# Reading a Nanobody Interface on Exodeoxyribonuclease 7, One Mutant at a Time

The target is the small subunit of exodeoxyribonuclease 7 from a Chloroflexota bacterium, part of an enzyme that degrades single-stranded DNA. The binder is a nanobody, a single antibody domain that usually grips its target with three loops, CDR1, CDR2 and CDR3. Both the structures and the outcomes below are a prediction model's output, and no experiment has tested them.

Target sequence: MNDNSKMNLESLSFEQAMQELEQIVTQLENGEQTLQETLAYYQRGQTLVQYCLRLLEQAELTIRTVNDEKP

Starting nanobody: QVQLVESGGGSVQAGGSLRLSCAASGTTSSLLTMGWFRQAPGKEREGVAALLTILGRTYYADSVKGRFTVSLDNAKNTVYLQMNSLKPEDTALYYCAAGLMLTGALMSPDDYDYWGQGTQVTVSA

Backbone model:
């Protein structure tokens, strides 16, 4: 069921969020959903992308700090 | 808030290649989509290639599939369009675009929030 995933963003791993995002994009490309479902997919997809981008930024900052300490 | 600067346009003979670049600056962390559009004189602006940044998913107009490749360098916030096997029909002003919203119509100019000024590509027979 998809309802719990709408609000439990921070419990998702990066991989889980990416997998859900890919499923959402596939549904939007197929165009088989109602207008209300389409809007919900866009809203959830937007939220997932922002979450994933935040996690990637955190990972990049960590890697950059380690690299700056190496000669 | 976001500025897009295209480069790499020019003149080339049919069958040749060009690589366009689009550097994004400003508050780029929220960009979800990046795309290339083109407009020939007397025609409407049309989508050429697009990229959904976080998934790396790419989309192409049928007229350019197999010839053009869009790619992203996240470290430089730069999207590229490699154009191979160019035809005179590819002659147009090429625009880079970037969007803040996930959309199923990545090839529609109405879904993009930021635009570059364009770079001319001319392909002679």
């Amino acid at each position: 069921m998809n309802d719990n995933s709408k609000m439990n963003l921070e419990s998702l791993s990066f991989e889980q969020a990416m997998q859900e995002l890919e499923q959402i994009v596939t549904q939007l490309e197929n165009g088989e959903q109602t207008l209300q479902e389409t809007l919900a997919y866009y809203q959830r997809g937007q939220t997932l992308v922002q979450y994933c981008l935040r996690l990637l930024e955190q990972a990049e900052l960590t890697i950059r700090t380690v690299n700056d300490e190496k000669p | 808030q976001v500025q897009l600067v295209e480069s790499g346009g020019g003149s080339v003979q049919a069958g040749g290649s060009l690589r366009l670049s689009c550097a994004a600056s400003g508050t780029t962390s929220s960009l979800l989509t990046m795309g290339w559009f083109r407009q020939a004189p007397g025609k409407e602006r049309e989508g050429v290639a697009a990229l959904l940044t976080i998934l790396g998913r790419t989309y192409y107009a049928d007229s350019v599939k197999g010839r053009f490749t869009v790619s992203l360098d996240n470290a430089k916030n730069t999207v590229y369009l490699q154009m191979n096997s160019l035809k005179p029909e590819d002659t147009a002003l090429y625009y880079c675009a970037a969007g803040l919203m996930l959309t199923g119509a990545l090839m529609s100019p109405d879904d993009y929030d930021y635009w570059g000024q364009g770079t001319q590509v001319t392909v002679s027979a």

Residues are numbered sequentially along each chain. The site lies on target helices. Its greasy part includes Met18, Leu21, Val25, Leu28, Val49, Cys52 and Leu53. Around these sit acidic residues, among them Glu22 and Glu29, and a more polar patch with Tyr42 and Gln46. The starting nanobody has no reliable predicted placement on this surface. Each mutant below is compared with the parent, meaning the best design so far.

Trial 1. Introduce Ile54Val + Gly104Val + Ala105Arg and what you get is a large predicted improvement in binding. In the new pose, the binder's Val54 in CDR2 sits against target Met18, Val49 and Leu53, while Val104 in CDR3 covers Val25, Leu28 and Glu29. Arg105 has no lasting contact. Glycine has no side chain to offer, so Val104 probably adds useful greasy surface, though the three edits can't be separated. This mutant becomes the parent.

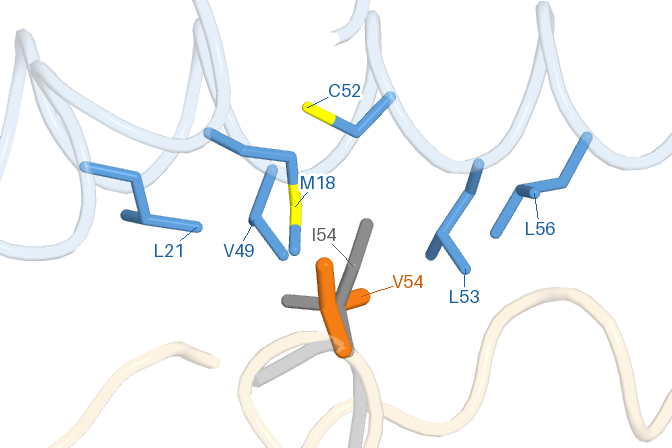
Ile54Val in the binder, old side chain gray and new one orange, near target residues Met18, Val49 and Leu53 in blue. Throughout, dashed lines are the polar contacts of just the one model drawn; the description keeps to bonds found in a majority of the models.

Trial 2. According to the prediction, the Met101Arg + Leu102Phe + Val104Thr variant binds the target worse than the parent. All three edits are in CDR3. Phe102 touches much more of the target than Leu102 did, reaching Leu21, Val25 and Leu28, and its backbone keeps a hydrogen bond to Gln46. But Arg101 has only a faint contact with Gln46, and Thr104 gives up Glu29 for a hydrogen bond to Tyr42. Elsewhere, Leu52 loses Val25, Arg57 loses its hydrogen bond to Thr26, and Tyr59 loses its packing on Glu29. The larger phenylalanine may gain its contacts at its neighbours' expense. The parent stays.

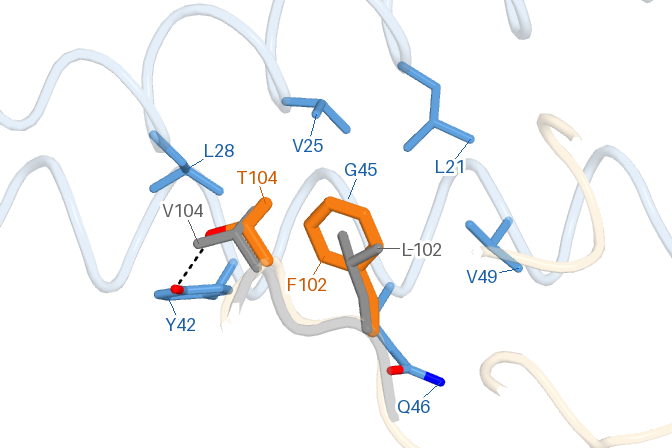
Leu102Phe and Val104Thr in the binder, with target residues Leu28, Tyr42, Gly45 and Gln46.

Trial 3. Evaluated: Leu31Ile + Leu52Val + Leu55Tyr. This binder is predicted to bind far more weakly than the parent, and its placement is no longer reliable. In the parent, CDR2 residue Leu55 nestles among target Met18, Leu21, Glu22 and Val25, and Leu52 rests on Val25. Leu31, in CDR1, has no stable contact. Tyrosine is bulkier and more polar than leucine, so it may suit that greasy spot poorly, but the edits were not tested apart. The parent is unchanged.

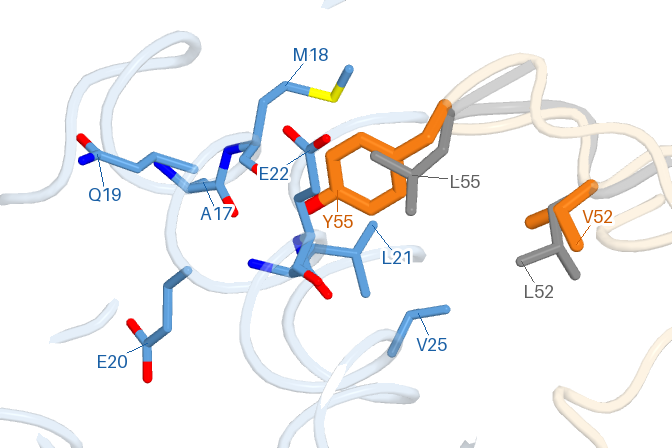
Leu52Val and Leu55Tyr laid onto the parent's pose, with target residues Met18, Leu21, Glu22 and Val25.

Trial 4. Introduce Leu52His + Met101Lys + Leu102Met and what you get is a large predicted decline in binding. Yet much of the interface survives: His52 still touches target Val25, and Met102 keeps Gly45 and the backbone hydrogen bond to Gln46 while adding Tyr42. The visible loss is at position 101, where lysine scarcely meets the Gln46 that methionine packed against. That seems too little to explain so large a drop. The parent carries on as before.

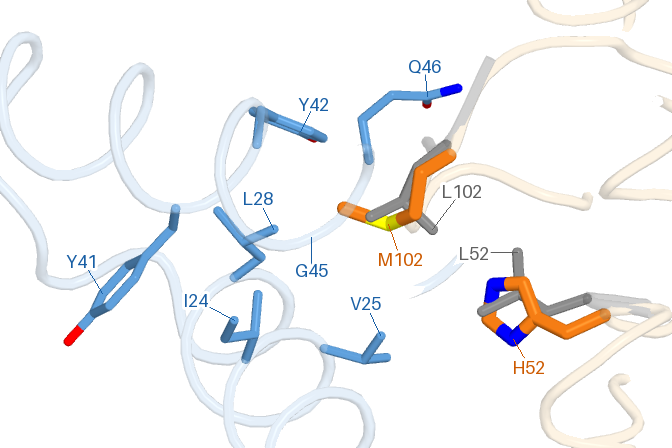
Leu52His and Leu102Met in the binder, with target residues Val25, Tyr42, Gly45 and Gln46.

Trial 5. According to the prediction, the Leu52Tyr + Arg57His + Leu100Gly variant binds the target far worse than the parent, without a dependable pose. The parent's Arg57, in CDR2, forms salt bridges with target Glu22 and Glu29, packs on Val25 and hydrogen-bonds to Thr26. Leu52 also rests on Val25, while Leu100 only grazes Gln46. Histidine is shorter than arginine and often uncharged, so losing the salt bridges is a likely factor, though not an isolated one. The mutant is dropped.

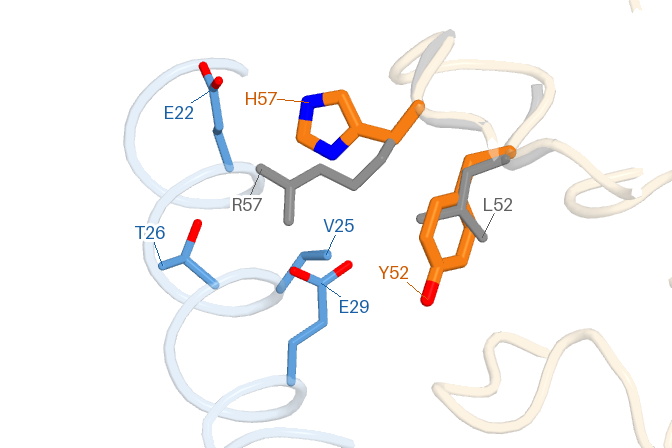
Leu52Tyr and Arg57His laid onto the parent's pose, with target residues Glu22, Val25, Thr26 and Glu29.

Trial 6. Evaluated: Leu32Arg + Val54Ala + Met101Phe. This binder is predicted to bind far more weakly than the parent, again with no trustworthy placement. The parent's Leu32 packs on target Val49, Val54 on Met18, Val49 and Leu53, and Met101 on Gln46. Alanine offers less greasy surface than valine, and arginine brings charge to a spot beside Val49; either could hurt, and the trial can't say which. The parent remains.

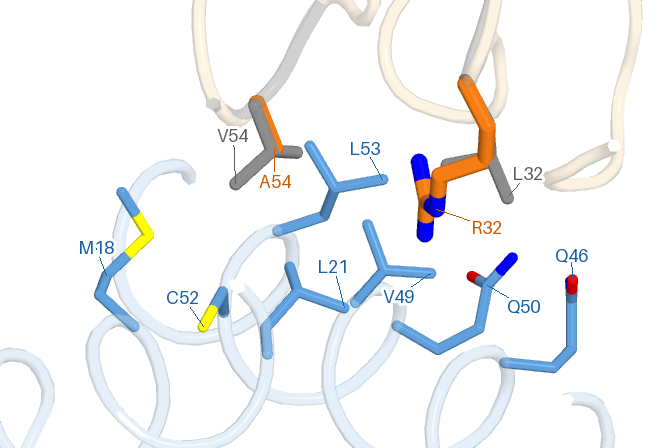
Leu32Arg and Val54Ala laid onto the parent's pose, with target residues Met18, Val49 and Leu53.

Trial 7. Introduce Ser108Asn and what you get is essentially no predicted shift in binding. Position 108 is in CDR3, but neither serine nor asparagine makes a lasting contact with the target. Swapping one small polar residue for another away from the interface would be expected to matter little. The parent keeps its serine for now.

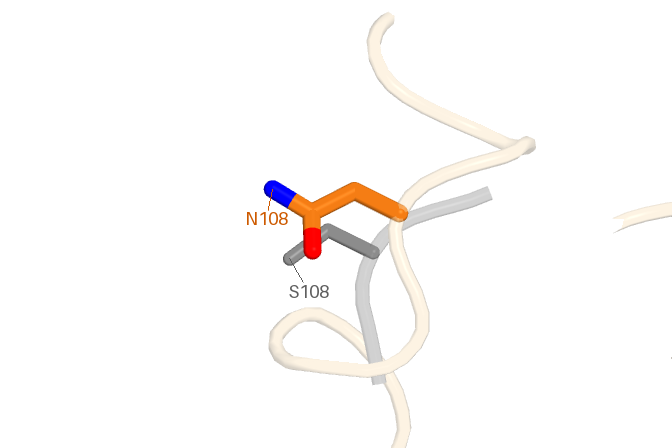
Ser108Asn in the binder, with no target residue close enough to be drawn.

Trial 8. According to the prediction, the Arg57Asn variant binds the target far worse than the parent, and the pose is lost. This edit stands alone, so the fall belongs to position 57. Arginine there pairs with target Glu22 and Glu29, packs on Val25 and hydrogen-bonds to Thr26. Asparagine is shorter and uncharged, so it can't replace those salt bridges, which is probably why the mutant fails. Arg57 stays in the parent.

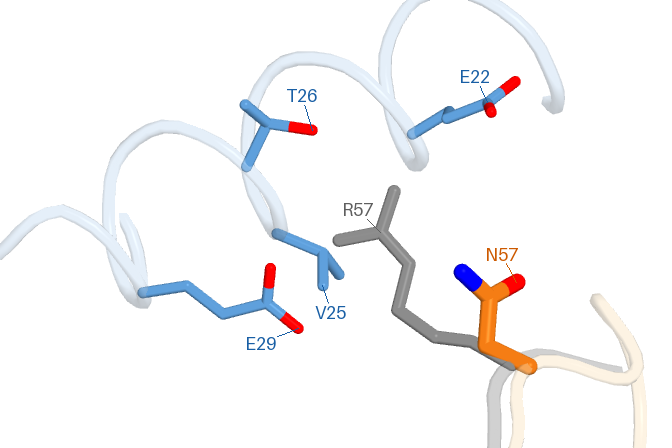
Arg57Asn laid onto the parent's pose, with target residues Glu22, Val25, Thr26 and Glu29.

Trial 9. Evaluated: Val104Ile. This binder is predicted to bind more weakly than the parent. The edit is tiny, one extra carbon on a greasy side chain. Ile104 still packs on target Leu28 and Glu29, but the contact with Val25 is gone. The slightly larger side chain perhaps fits this spot less well. Valine is retained.

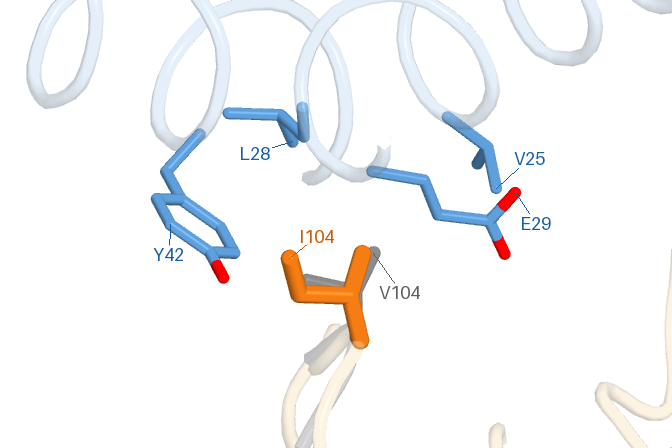
Val104Ile in the binder, with target residues Val25, Leu28, Glu29 and Tyr42.

Trial 10. Introduce Ser30Gly + Arg57Gln + Tyr59Thr and what you get is a large predicted decline in binding, with no reliable pose. Ser30 has no stable contact in the parent. Arg57 holds target Glu22 and Glu29, and Tyr59 both packs on Glu29 and hydrogen-bonds to it. Glutamine is uncharged, so the salt bridges can't form, in keeping with the single edit to asparagine. What the other two edits contribute is unknown. The parent is kept.

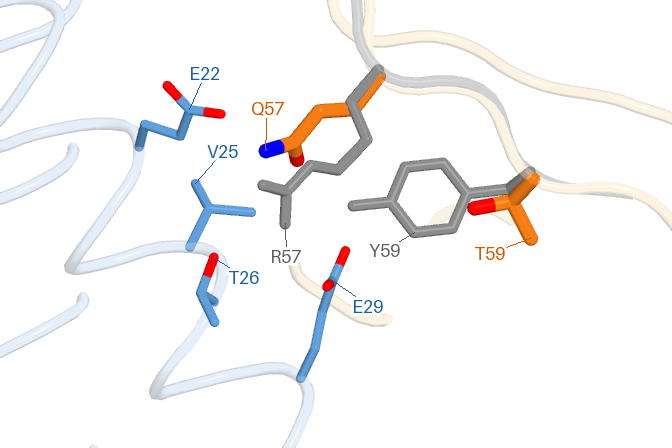
Arg57Gln and Tyr59Thr laid onto the parent's pose, with target residues Glu22, Val25, Thr26 and Glu29.

Trial 11. According to the prediction, the Leu32Ala + Leu100Arg + Ser108Asn variant binds the target better than the parent. Ala32 keeps only a trace of the contact Leu32 had with target Val49. Arg100 gains a hydrogen bond to Gln46, but through its backbone, so the new charge isn't visibly at work. Asn108 still touches nothing. Nearby, Ser29 now packs on Glu57, and Val54 adds Leu21 and Cys52. The smaller alanine may let its neighbours settle better, though the edits came as a set. All three are carried forward in a new parent.

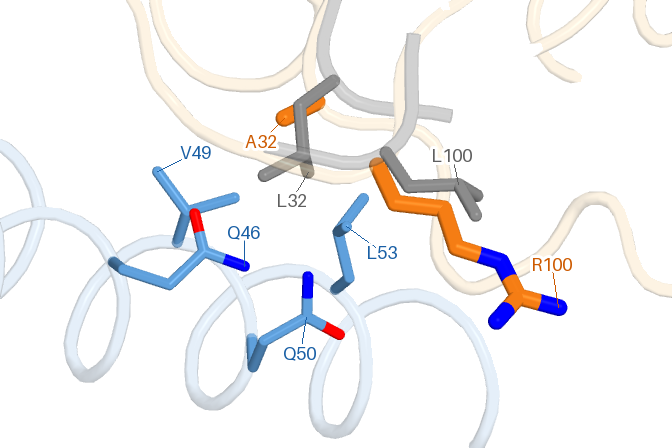
Leu32Ala and Leu100Arg in the binder, with target residues Gln46, Val49, Gln50 and Leu53.

Trial 12. Evaluated: Leu102Phe + Val104Lys + Asp111Lys. This binder is predicted to bind more weakly than the parent. As before, Phe102 spreads across more of the target, from Leu21 to Val49, and keeps the backbone hydrogen bond to Gln46. Lys104 trades Glu29 for Tyr42, and position 111 touches nothing either way. Arg57 loses its hydrogen bond to Thr26, and Tyr59 its packing on Glu29. More contact at position 102 again fails to make up for losses elsewhere. The parent holds.

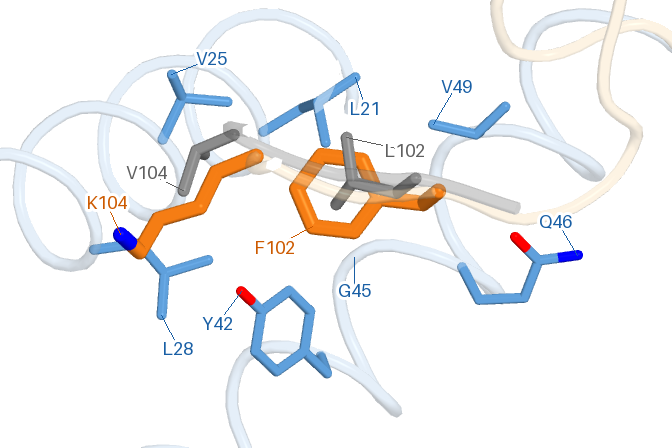
Leu102Phe and Val104Lys in the binder, with target residues Leu21, Leu28, Tyr42 and Gln46.

Trial 13. Introduce Asp111Lys and what you get is a predicted improvement in binding. Neither the old aspartate nor the new lysine makes a stable contact with the target. The one recorded gain is at Arg57, which now forms a salt bridge with Glu22. Replacing a negative charge with a positive one may favor an acidic target surface from a distance, but the contacts don't prove it. Lys111 joins the parent.

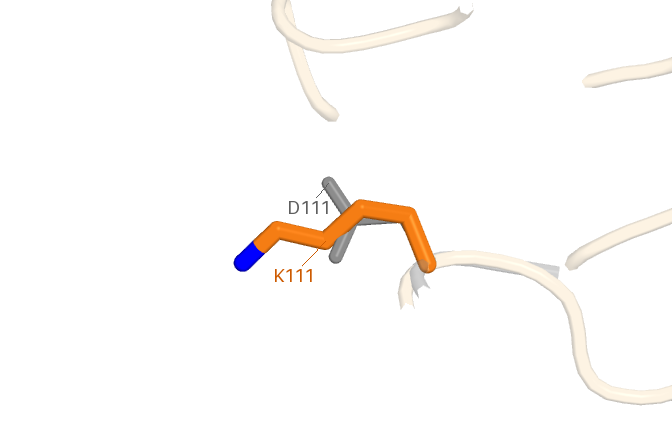
Asp111Lys in the binder, with no target residue close enough to be drawn.

Trial 14. According to the prediction, the Val104Asp variant binds the target far worse than the parent, and its placement becomes unreliable. Val104 had packed on target Val25, Leu28 and Glu29. Aspartate puts a negative charge beside greasy residues and an equally negative glutamate, a likely reason for the collapse. Val104 stays.

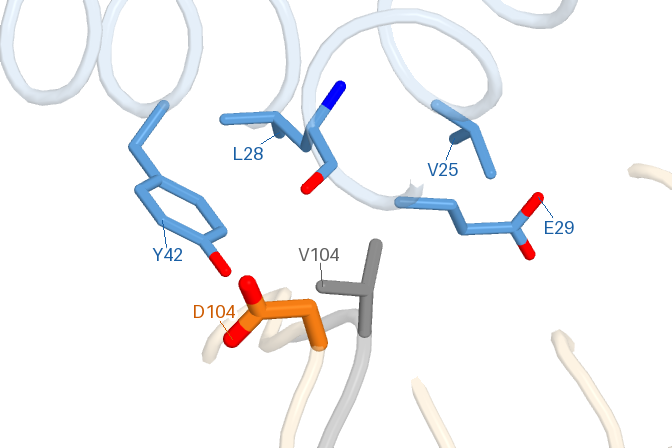
Val104Asp laid onto the parent's pose, with target residues Val25, Leu28, Glu29 and Tyr42.

Trial 15. Evaluated: Ser29Ile + Leu52Asn + Leu55Met. This binder is predicted to bind far more weakly than the parent, with no dependable pose. Ser29 only brushes target Gln50, Leu53 and Glu57. Leu52 rests on Val25, where polar asparagine is a poor substitute for leucine. Leu55 packs on Met18, Leu21, Glu22 and Val25; methionine is also greasy, so its part in the loss is unclear. The parent is untouched.

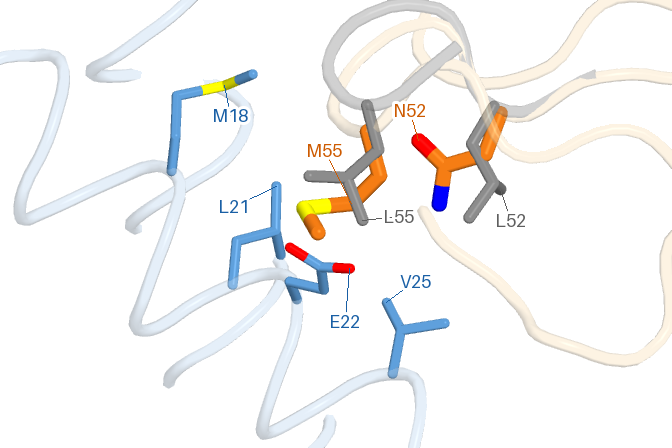
Leu52Asn and Leu55Met laid onto the parent's pose, with target residues Met18, Leu21, Glu22 and Val25.

Trial 16. Introduce Val54Ile + Arg57Ser + Val104Thr and what you get is a large predicted decline in binding, and the pose is lost. In the parent, Val54 packs on target Met18, Leu21, Val49, Cys52 and Leu53, Arg57 holds Glu22 and Glu29, and Val104 covers Val25, Leu28 and Glu29. Serine is short and uncharged, so it can't keep the salt bridges; how much the other two edits matter is left open. The parent is not replaced.

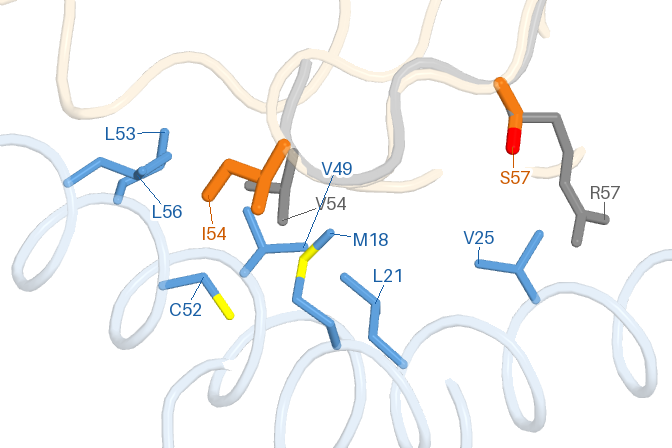
Val54Ile and Arg57Ser laid onto the parent's pose, with target residues Met18, Leu21, Val49 and Leu53.

The best design overall is therefore the mutant from trial 13. It carries Leu32Ala, Ile54Val, Leu100Arg, Gly104Val, Ala105Arg, Ser108Asn and Asp111Lys relative to the start, and is predicted to bind far better than that start.

Final nanobody: QVQLVESGGGSVQAGGSLRLSCAASGTTSSLATMGWFRQAPGKEREGVAALLTVLGRTYYADSVKGRFTVSLDNAKNTVYLQMNSLKPEDTALYYCAAGRMLTVRLMNPDKYDYWGQGTQVTVSA

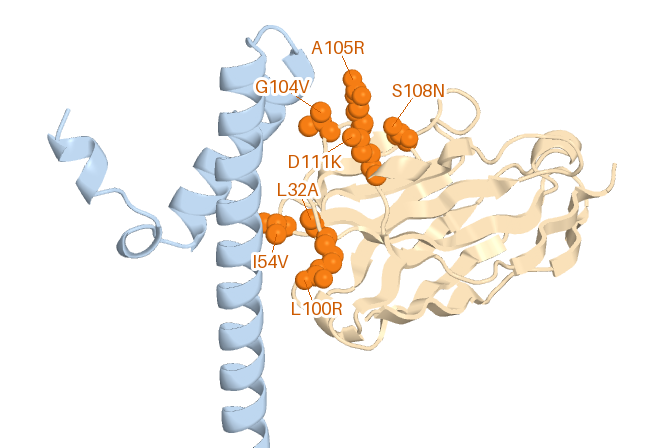
The whole final complex, target pale blue and binder pale orange, with side chains that differ from the start as orange spheres.

What does this target want from a binder? The predictions favor a greasy centre held in place by a positive charge. The clearest position is 57, where arginine meets Glu22 and Glu29; asparagine alone is enough to lose the pose, and every mutant with histidine, glutamine or serine there also does far worse. Position 104 favors valine against Val25, Leu28 and Glu29. Isoleucine alone is worse and aspartate alone much worse, while threonine and lysine appear only in losing combinations.

The other lessons are less certain, because the edits came in groups. Valine at 54 and leucine at 52 and 55 cover the greasy helix surface, and no mutant that changes them from the parent improves. In CDR3, Met101 packs on Gln46, and Leu102 adds a backbone hydrogen bond to the same residue; a larger side chain at 102 gains contacts without a better predicted result. Tyr59 supports Glu29, but was never tested alone. Away from direct contact, Lys111 helps by itself, and Asn108 is neutral by itself. The predictions therefore favor keeping Arg57, keeping the residues against the greasy patch compact and uncharged, and judging a new contact by what its neighbours lose.